The target is a DUF2059 domain-containing protein from Bacteroidota, possibly shown as a single domain.

Target sequence: MKKITTVFLLVLLATGLSYGQDDPQYKAALKKMFEVSGTEETYKAALKQVIGMFKQQKPNVPEAVWTDFEKEFSSTSLSSLVDMLSPVYQKYMTKDDLQKMTEFYLTPVGKKYAANTPLIMQESMQVGQQWGMKIGQQFQEKLKEKGY

Starting minibinder sequence: SPKLTLEDFLDFLEDILSDKNHPNYKFFISNPGLVSSIYISVMKLALKSGELTEESYERAYKMAEEFYEIKGDEAAKKMLLSMIKDIYEKANQ

All structures and outcomes below are computational predictions, and none has been confirmed by experiment.

## Trial 1: L4F, F27L and F28Q

Binder L4, in a loop before helix 1, lies against target F54, V61, V65, W66 and F69. In helix 2, binder F27 meets target Q49 and M53, and binder F28 meets target V50 and M53. With all three replaced, the variant ranks far worse than the starting design. It has no reliably modelled placement, so new contacts cannot be assigned. Disturbing two hydrophobic patches at once may be responsible.

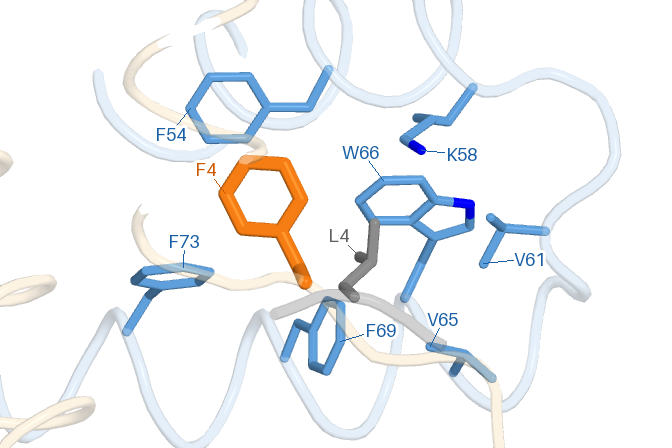
Binder edit L4F near target F54, V61, V65, W66 and F69, with the old side chain gray, the new one orange and target residues blue. Only one of the repeated predictions is pictured each time, with dashes for its possible hydrogen bonds; some don't hold up in repeat predictions, and the text doesn't count them.

## Trial 2: F27L and S36M

Binder F27 rests against target Q49 and M53, while binder S36, in helix 3, only grazes target M84. Predicted affinity is essentially unchanged, and the starting design remains the current lead. Binder L27 merely brushes target Q49 and V50, whereas binder M36 settles against target M84. The binder also shifts, exchanging other contacts, so gains and losses may cancel.

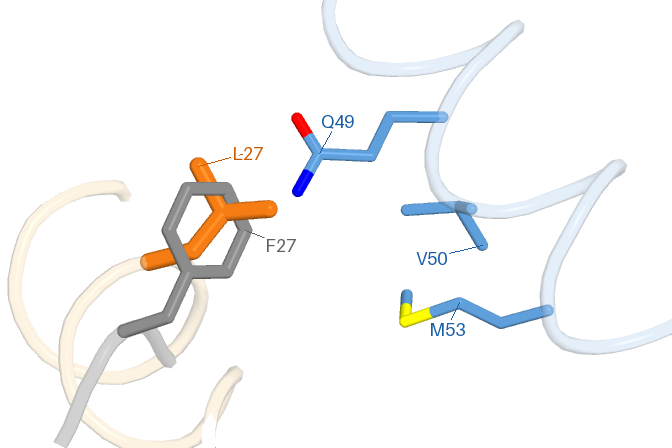
Binder edit F27L with target Q49, V50 and M53.

## Trial 3: F9L, N24M and F28Y

Binder F9, in helix 1, contacts target F54 and F69. Binder N24 and F28 both lie against target M53, with F28 also reaching target V50. The combination is a large predicted loss. The binding geometry is too uncertain to interpret. Removing one aromatic ring and adding a hydroxyl to another could weaken nonpolar packing, but no edit is isolated.

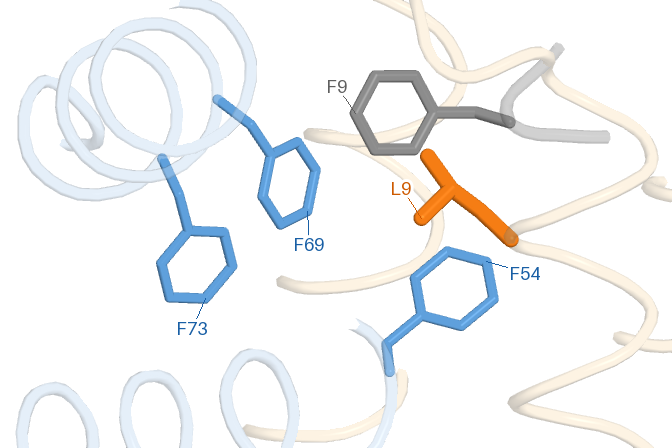
Binder edit F9L with target F54, F69 and F73.

## Trial 4: L4F, F9E and L34I

Binder L4 and F9 share the hydrophobic surface around target F54 and F69, and binder L34, in helix 3, touches target A46. This variant is a poorer predicted binder than the current lead. Binder F4 gains target K58 but loses target V61 and V65, while binder E9 and I34 make only glancing contacts. A carboxylate beside the target's aromatic rings is a plausible cost, although the other edits may contribute.

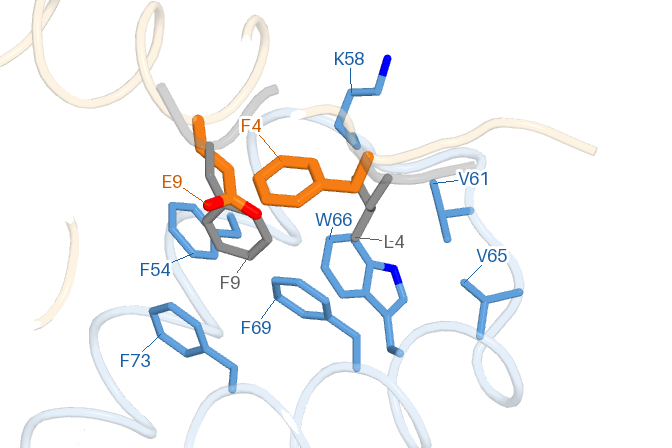
Binder edits L4F and F9E with target F54, K58, V61, V65, W66 and F69.

## Trial 5: F12H

Binder F12, in helix 1, sits among target V50, M53, F54 and Q57. Histidine here is predicted to impair binding severely, and no dependable arrangement of the complex emerges. Because the edit stands alone, it marks position 12 as sensitive. The smaller, more polar imidazole probably suits this largely nonpolar site less well than a phenyl ring.

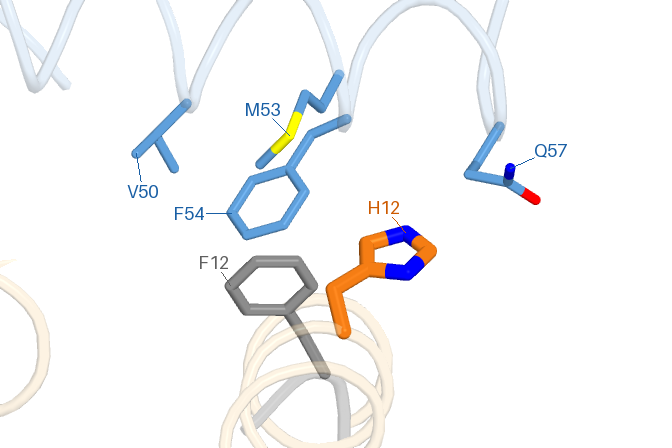
Binder edit F12H with target V50, M53, F54 and Q57.

## Trial 6: S37T

Binder S37, in helix 3, lightly touches target Y43 and M84. With threonine, predicted affinity increases, and the variant becomes the current lead. Binder T37 hydrogen-bonds to target Y43 and nestles against target Y43, S80, L81 and M84. Nearby, binder I40 gains contact with target S80, and binder S41 gains contact with target T76 and a hydrogen bond to target S77. The added methyl group likely fills space left by serine and helps seat the helix.

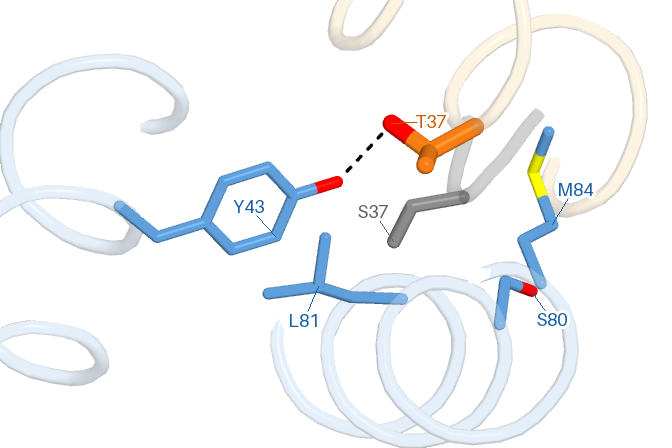
Binder edit S37T with target Y43, S80, L81 and M84.

## Trial 7: V42M and S49K

In helix 3, binder V42 just reaches target F73, and binder S49 has no persistent partner on the target. The pair ranks better, and both edits join the current lead. Binder M42 lies against target F69 and F73, although binder F9 loses contact with those rings. Binder K49 forms a salt bridge with target E72. Longer nonpolar reach and complementary charge are both plausible benefits, and their shares cannot be separated.

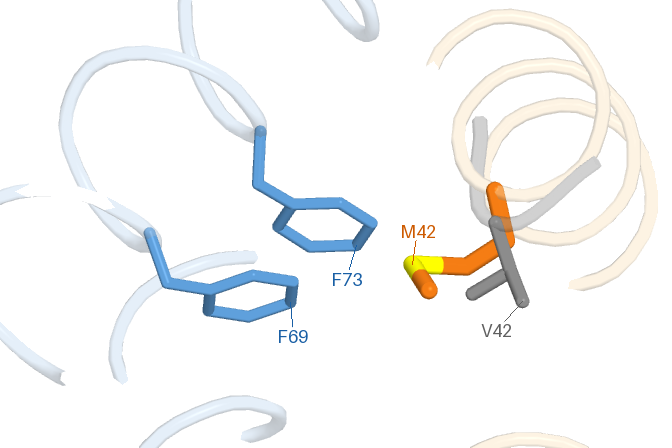
Binder edit V42M with target F69 and F73.

## Trial 8: F12I and I40T

Binder F12 covers target V50, M53, F54 and Q57, and binder I40, in helix 3, contacts target S80. Predicted affinity decreases, so neither edit is kept. Binder I12 touches target F54, Q57 and K58 but no longer V50 or M53, and binder T40 hydrogen-bonds to target S80. Lost hydrophobic coverage at position 12 would agree with the F12H result, though the change at position 40 may also matter.

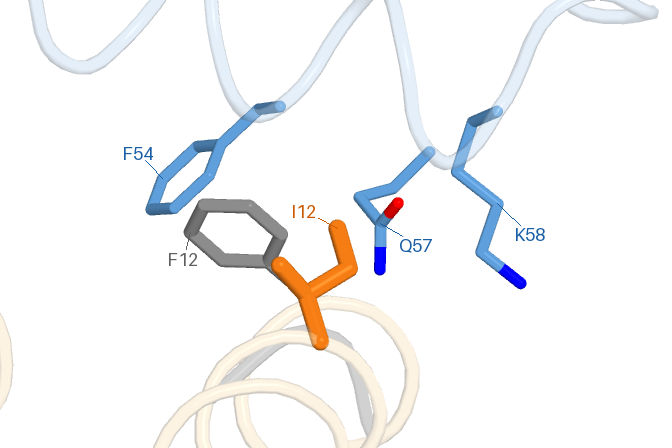
Binder edit F12I with target F54, Q57 and K58.

## Trial 9: D8E, N24V and M79F

Binder D8, in helix 1, touches target F54 and forms a salt bridge with target K58. Binder N24 meets target M53, and binder M79, in helix 5, meets target M84. The result is a much poorer predicted binder, whose position on the target is uncertain. The edits keep the acidic charge but reshape three separate parts of the interface, and the cause remains unresolved.

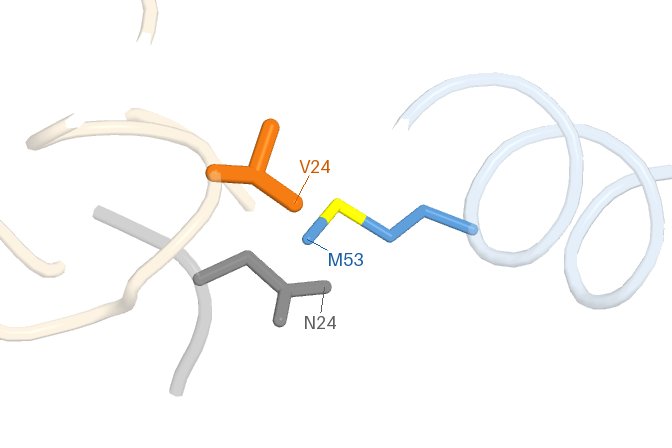
Binder edit N24V with target M53.

## Trial 10: I38H

Binder I38, in helix 3, rests against target F73. The histidine variant ranks far worse than the current lead, and its complex cannot be modelled with confidence. Target Y43, L47 and V50 also lie nearby, making the surroundings mostly hydrophobic. A polar ring would probably fit less well here and lack partners for its nitrogen atoms.

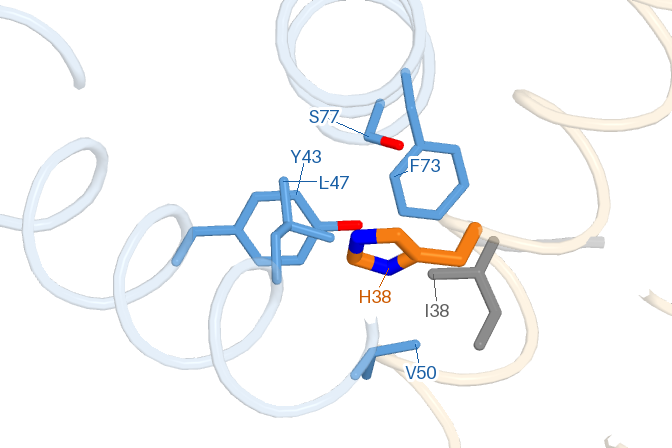
Binder edit I38H with target Y43, L47, V50, F73 and S77.

## Trial 11: M79K

Binder M79 contacts target M84 from helix 5. Lysine brings no clear predicted gain or loss and is not adopted. Binder K79 gives up that contact and only skims target P87. The methionine pairing therefore seems to contribute little, perhaps because it is peripheral enough for a charged replacement to reach solvent.

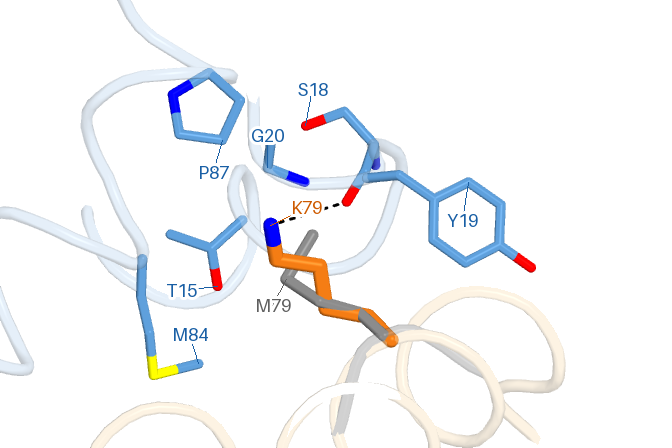
Binder edit M79K with target M84 and P87 among the residues drawn.

## Trial 12: I40L, S41A and L45I

Along helix 3, binder I40 touches target S80, and binder L45 touches target E72, F73 and T76. Binder S41 lies against target F73, T76 and S77 and hydrogen-bonds to S77. Together the edits are predicted to improve binding, and all three enter the current lead. Binder L40 now also reaches target M84, while binder A41 and I45 keep their predecessors' packing partners. Hydrogen bonding from position 41 is evidently dispensable in this combination. A closer nonpolar fit, or the greater helix propensity of alanine and leucine at 41 and 40, may explain the gain, but no single edit can be credited.

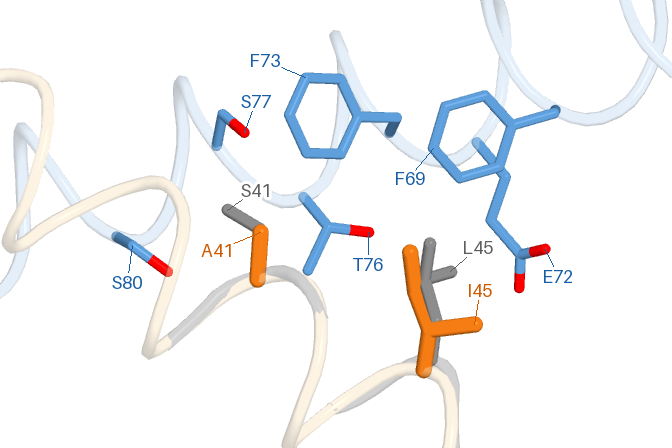
Binder edits S41A and L45I with target E72, F73, T76 and S77.

## Trial 13: A41Q

Binder A41 faces target F73, T76 and S77. Glutamine causes a large predicted loss. Binder Q41 hydrogen-bonds to target Y43, T76 and the backbone of F73, but binder T37 loses its hydrogen bond to target Y43, and binder F9 and L40 lose contact with target F73 and S80, respectively. The longer side chain probably crowds a site where the helices approach closely, at a cost its new hydrogen bonds do not repay.

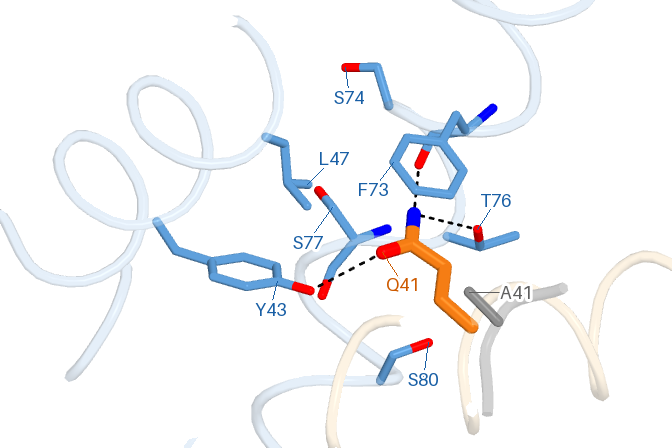
Binder edit A41Q with target Y43, F73, T76, S77 and S80.

## Trial 14: F27Y, F28K and L40Q

Binder F27 and F28 cover target V50 and M53, with F27 also meeting target Q49, and binder L40 spans target S80 and M84. Predicted affinity decreases sharply. Binder Y27 only grazes target Q49, binder K28 makes no lasting contact, and binder Q40 retains only target S80. The salt bridge from binder K49 to target E72 also disappears. All three edits add polarity, and the loss of nonpolar packing is the likely shared cause.

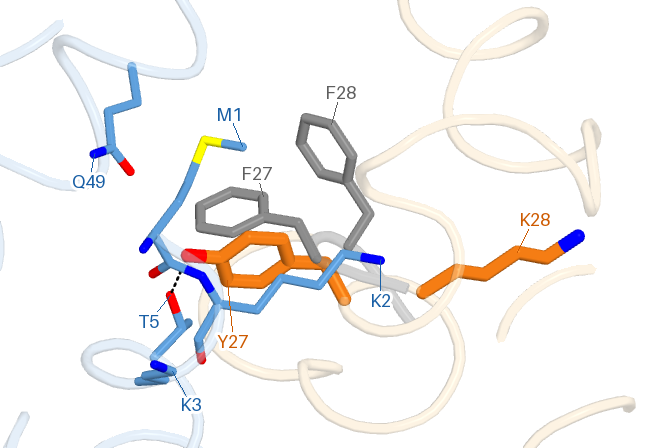
Binder edits F27Y and F28K with target Q49 and the target's N-terminal M1, K2, K3 and T5.

## Trial 15: N92K

Binder N92, near the end of helix 5, has no regular contact with the target. The lysine variant ranks about level with the current lead and is not carried forward. Binder K92 likewise stays clear of the target, so its charge presumably has nothing to act on.

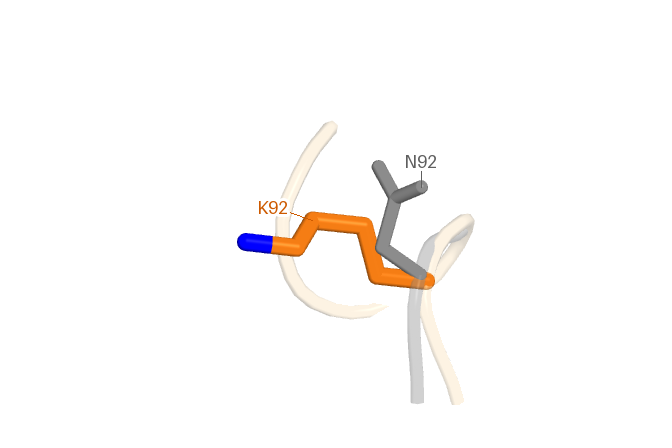
Binder edit N92K, with no target residue close enough to be drawn.

## Trial 16: T37V

Binder T37 hydrogen-bonds to target Y43 and touches target S80 and L81. Valine leaves predicted affinity about the same, and threonine is retained. Binder V37 cannot form that hydrogen bond but lies against target S77, L81 and M84. Since the two side chains are similar in shape, the earlier gain over serine probably owes more to filling space than to the hydroxyl group.

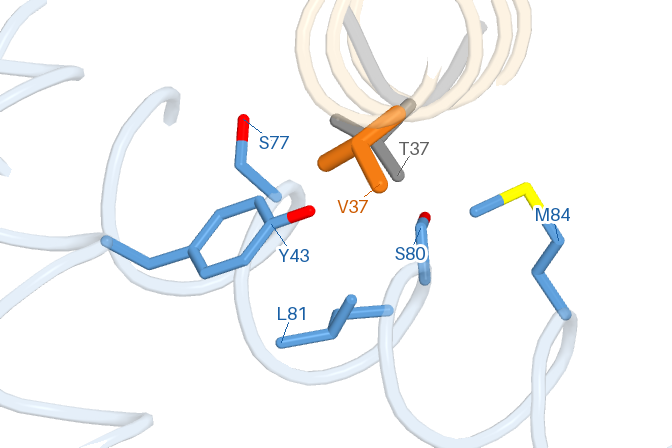
Binder edit T37V with target Y43, S77, S80, L81 and M84.

## Trial 17: F27I

Binder F27 lies across target Q49, V50 and M53. Isoleucine is predicted neither to improve nor to impair binding appreciably, and the current lead stands. Binder I27 only brushes target M53, and binder K49 loses its salt bridge to target E72. The contacts do not explain the level outcome, but together with the F27L variant it suggests that this ring is not essential.

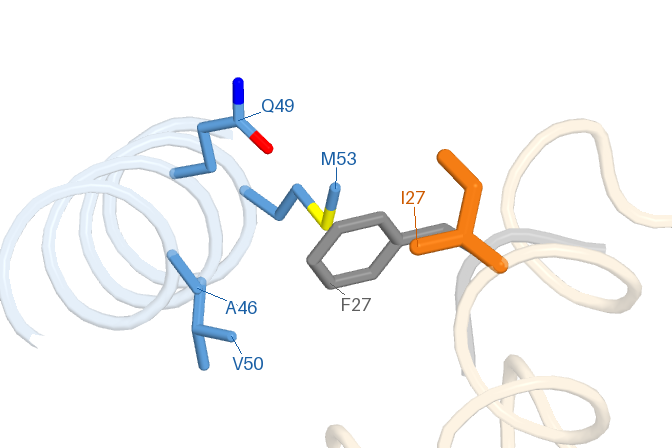
Binder edit F27I with target A46, Q49, V50 and M53.

## Trial 18: D15R

Binder D15, in helix 1, makes slight contact with target Q57. The arginine variant ranks about the same as the current lead and is not kept. Binder R15 lies more fully against target Q57, but this neutral, polar partner probably has little preference for either charge.

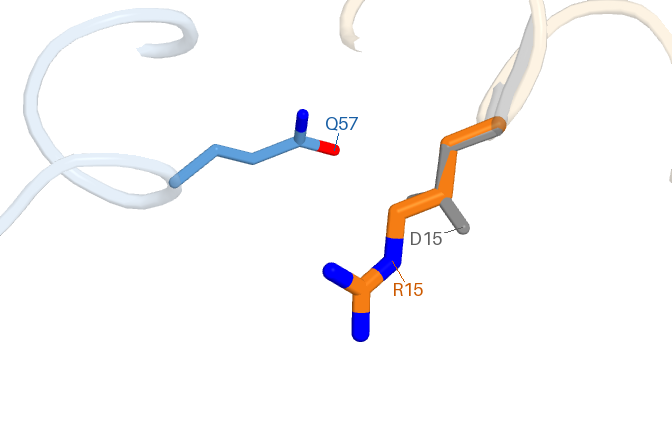
Binder edit D15R with target Q57.

## The final design and what the target favors

The best design is the lead from trial 12, carrying S37T, I40L, S41A, V42M, L45I and S49K, all in helix 3. It ranks far better than the starting design, and its interface is predicted with confidence.

Final sequence: SPKLTLEDFLDFLEDILSDKNHPNYKFFISNPGLVSTIYLAMMKIALKKGELTEESYERAYKMAEEFYEIKGDEAAKKMLLSMIKDIYEKANQ

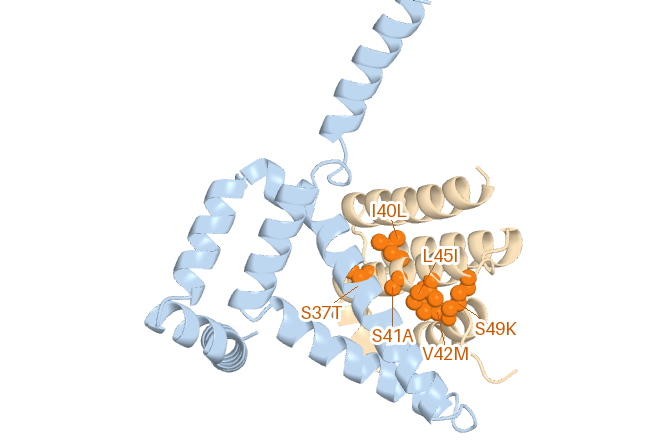
The whole final complex, with the target pale blue, the binder pale orange and side chains that differ from the start as orange spheres.

The predictions favor hydrophobic coverage of target V50, M53, F54, F69 and F73. The clearest evidence is for phenylalanine at binder position 12 and isoleucine at 38, where histidine alone is very costly. Binder L4, F9 and F28 also appear worth keeping, although they were changed only in combinations.

Along binder helix 3, the predictions favor a close fit: threonine or valine at 37 near target L81, and a small residue such as alanine at 41 against target F73, T76 and S77. Leucine at 40, methionine at 42 and isoleucine at 45 complete this face, with support from grouped edits only.

Complementary charges border the modelled interface, pairing binder D8 with target K58, binder K44 with target D83, and binder K48 and K49 with target E72, though their individual value is untested. Binder positions 15, 27, 79 and 92 tolerate some substitutions without predicted gain. The predictions argue against polar or charged groups in the hydrophobic patches, and against a long side chain at position 41, even one that adds hydrogen bonds.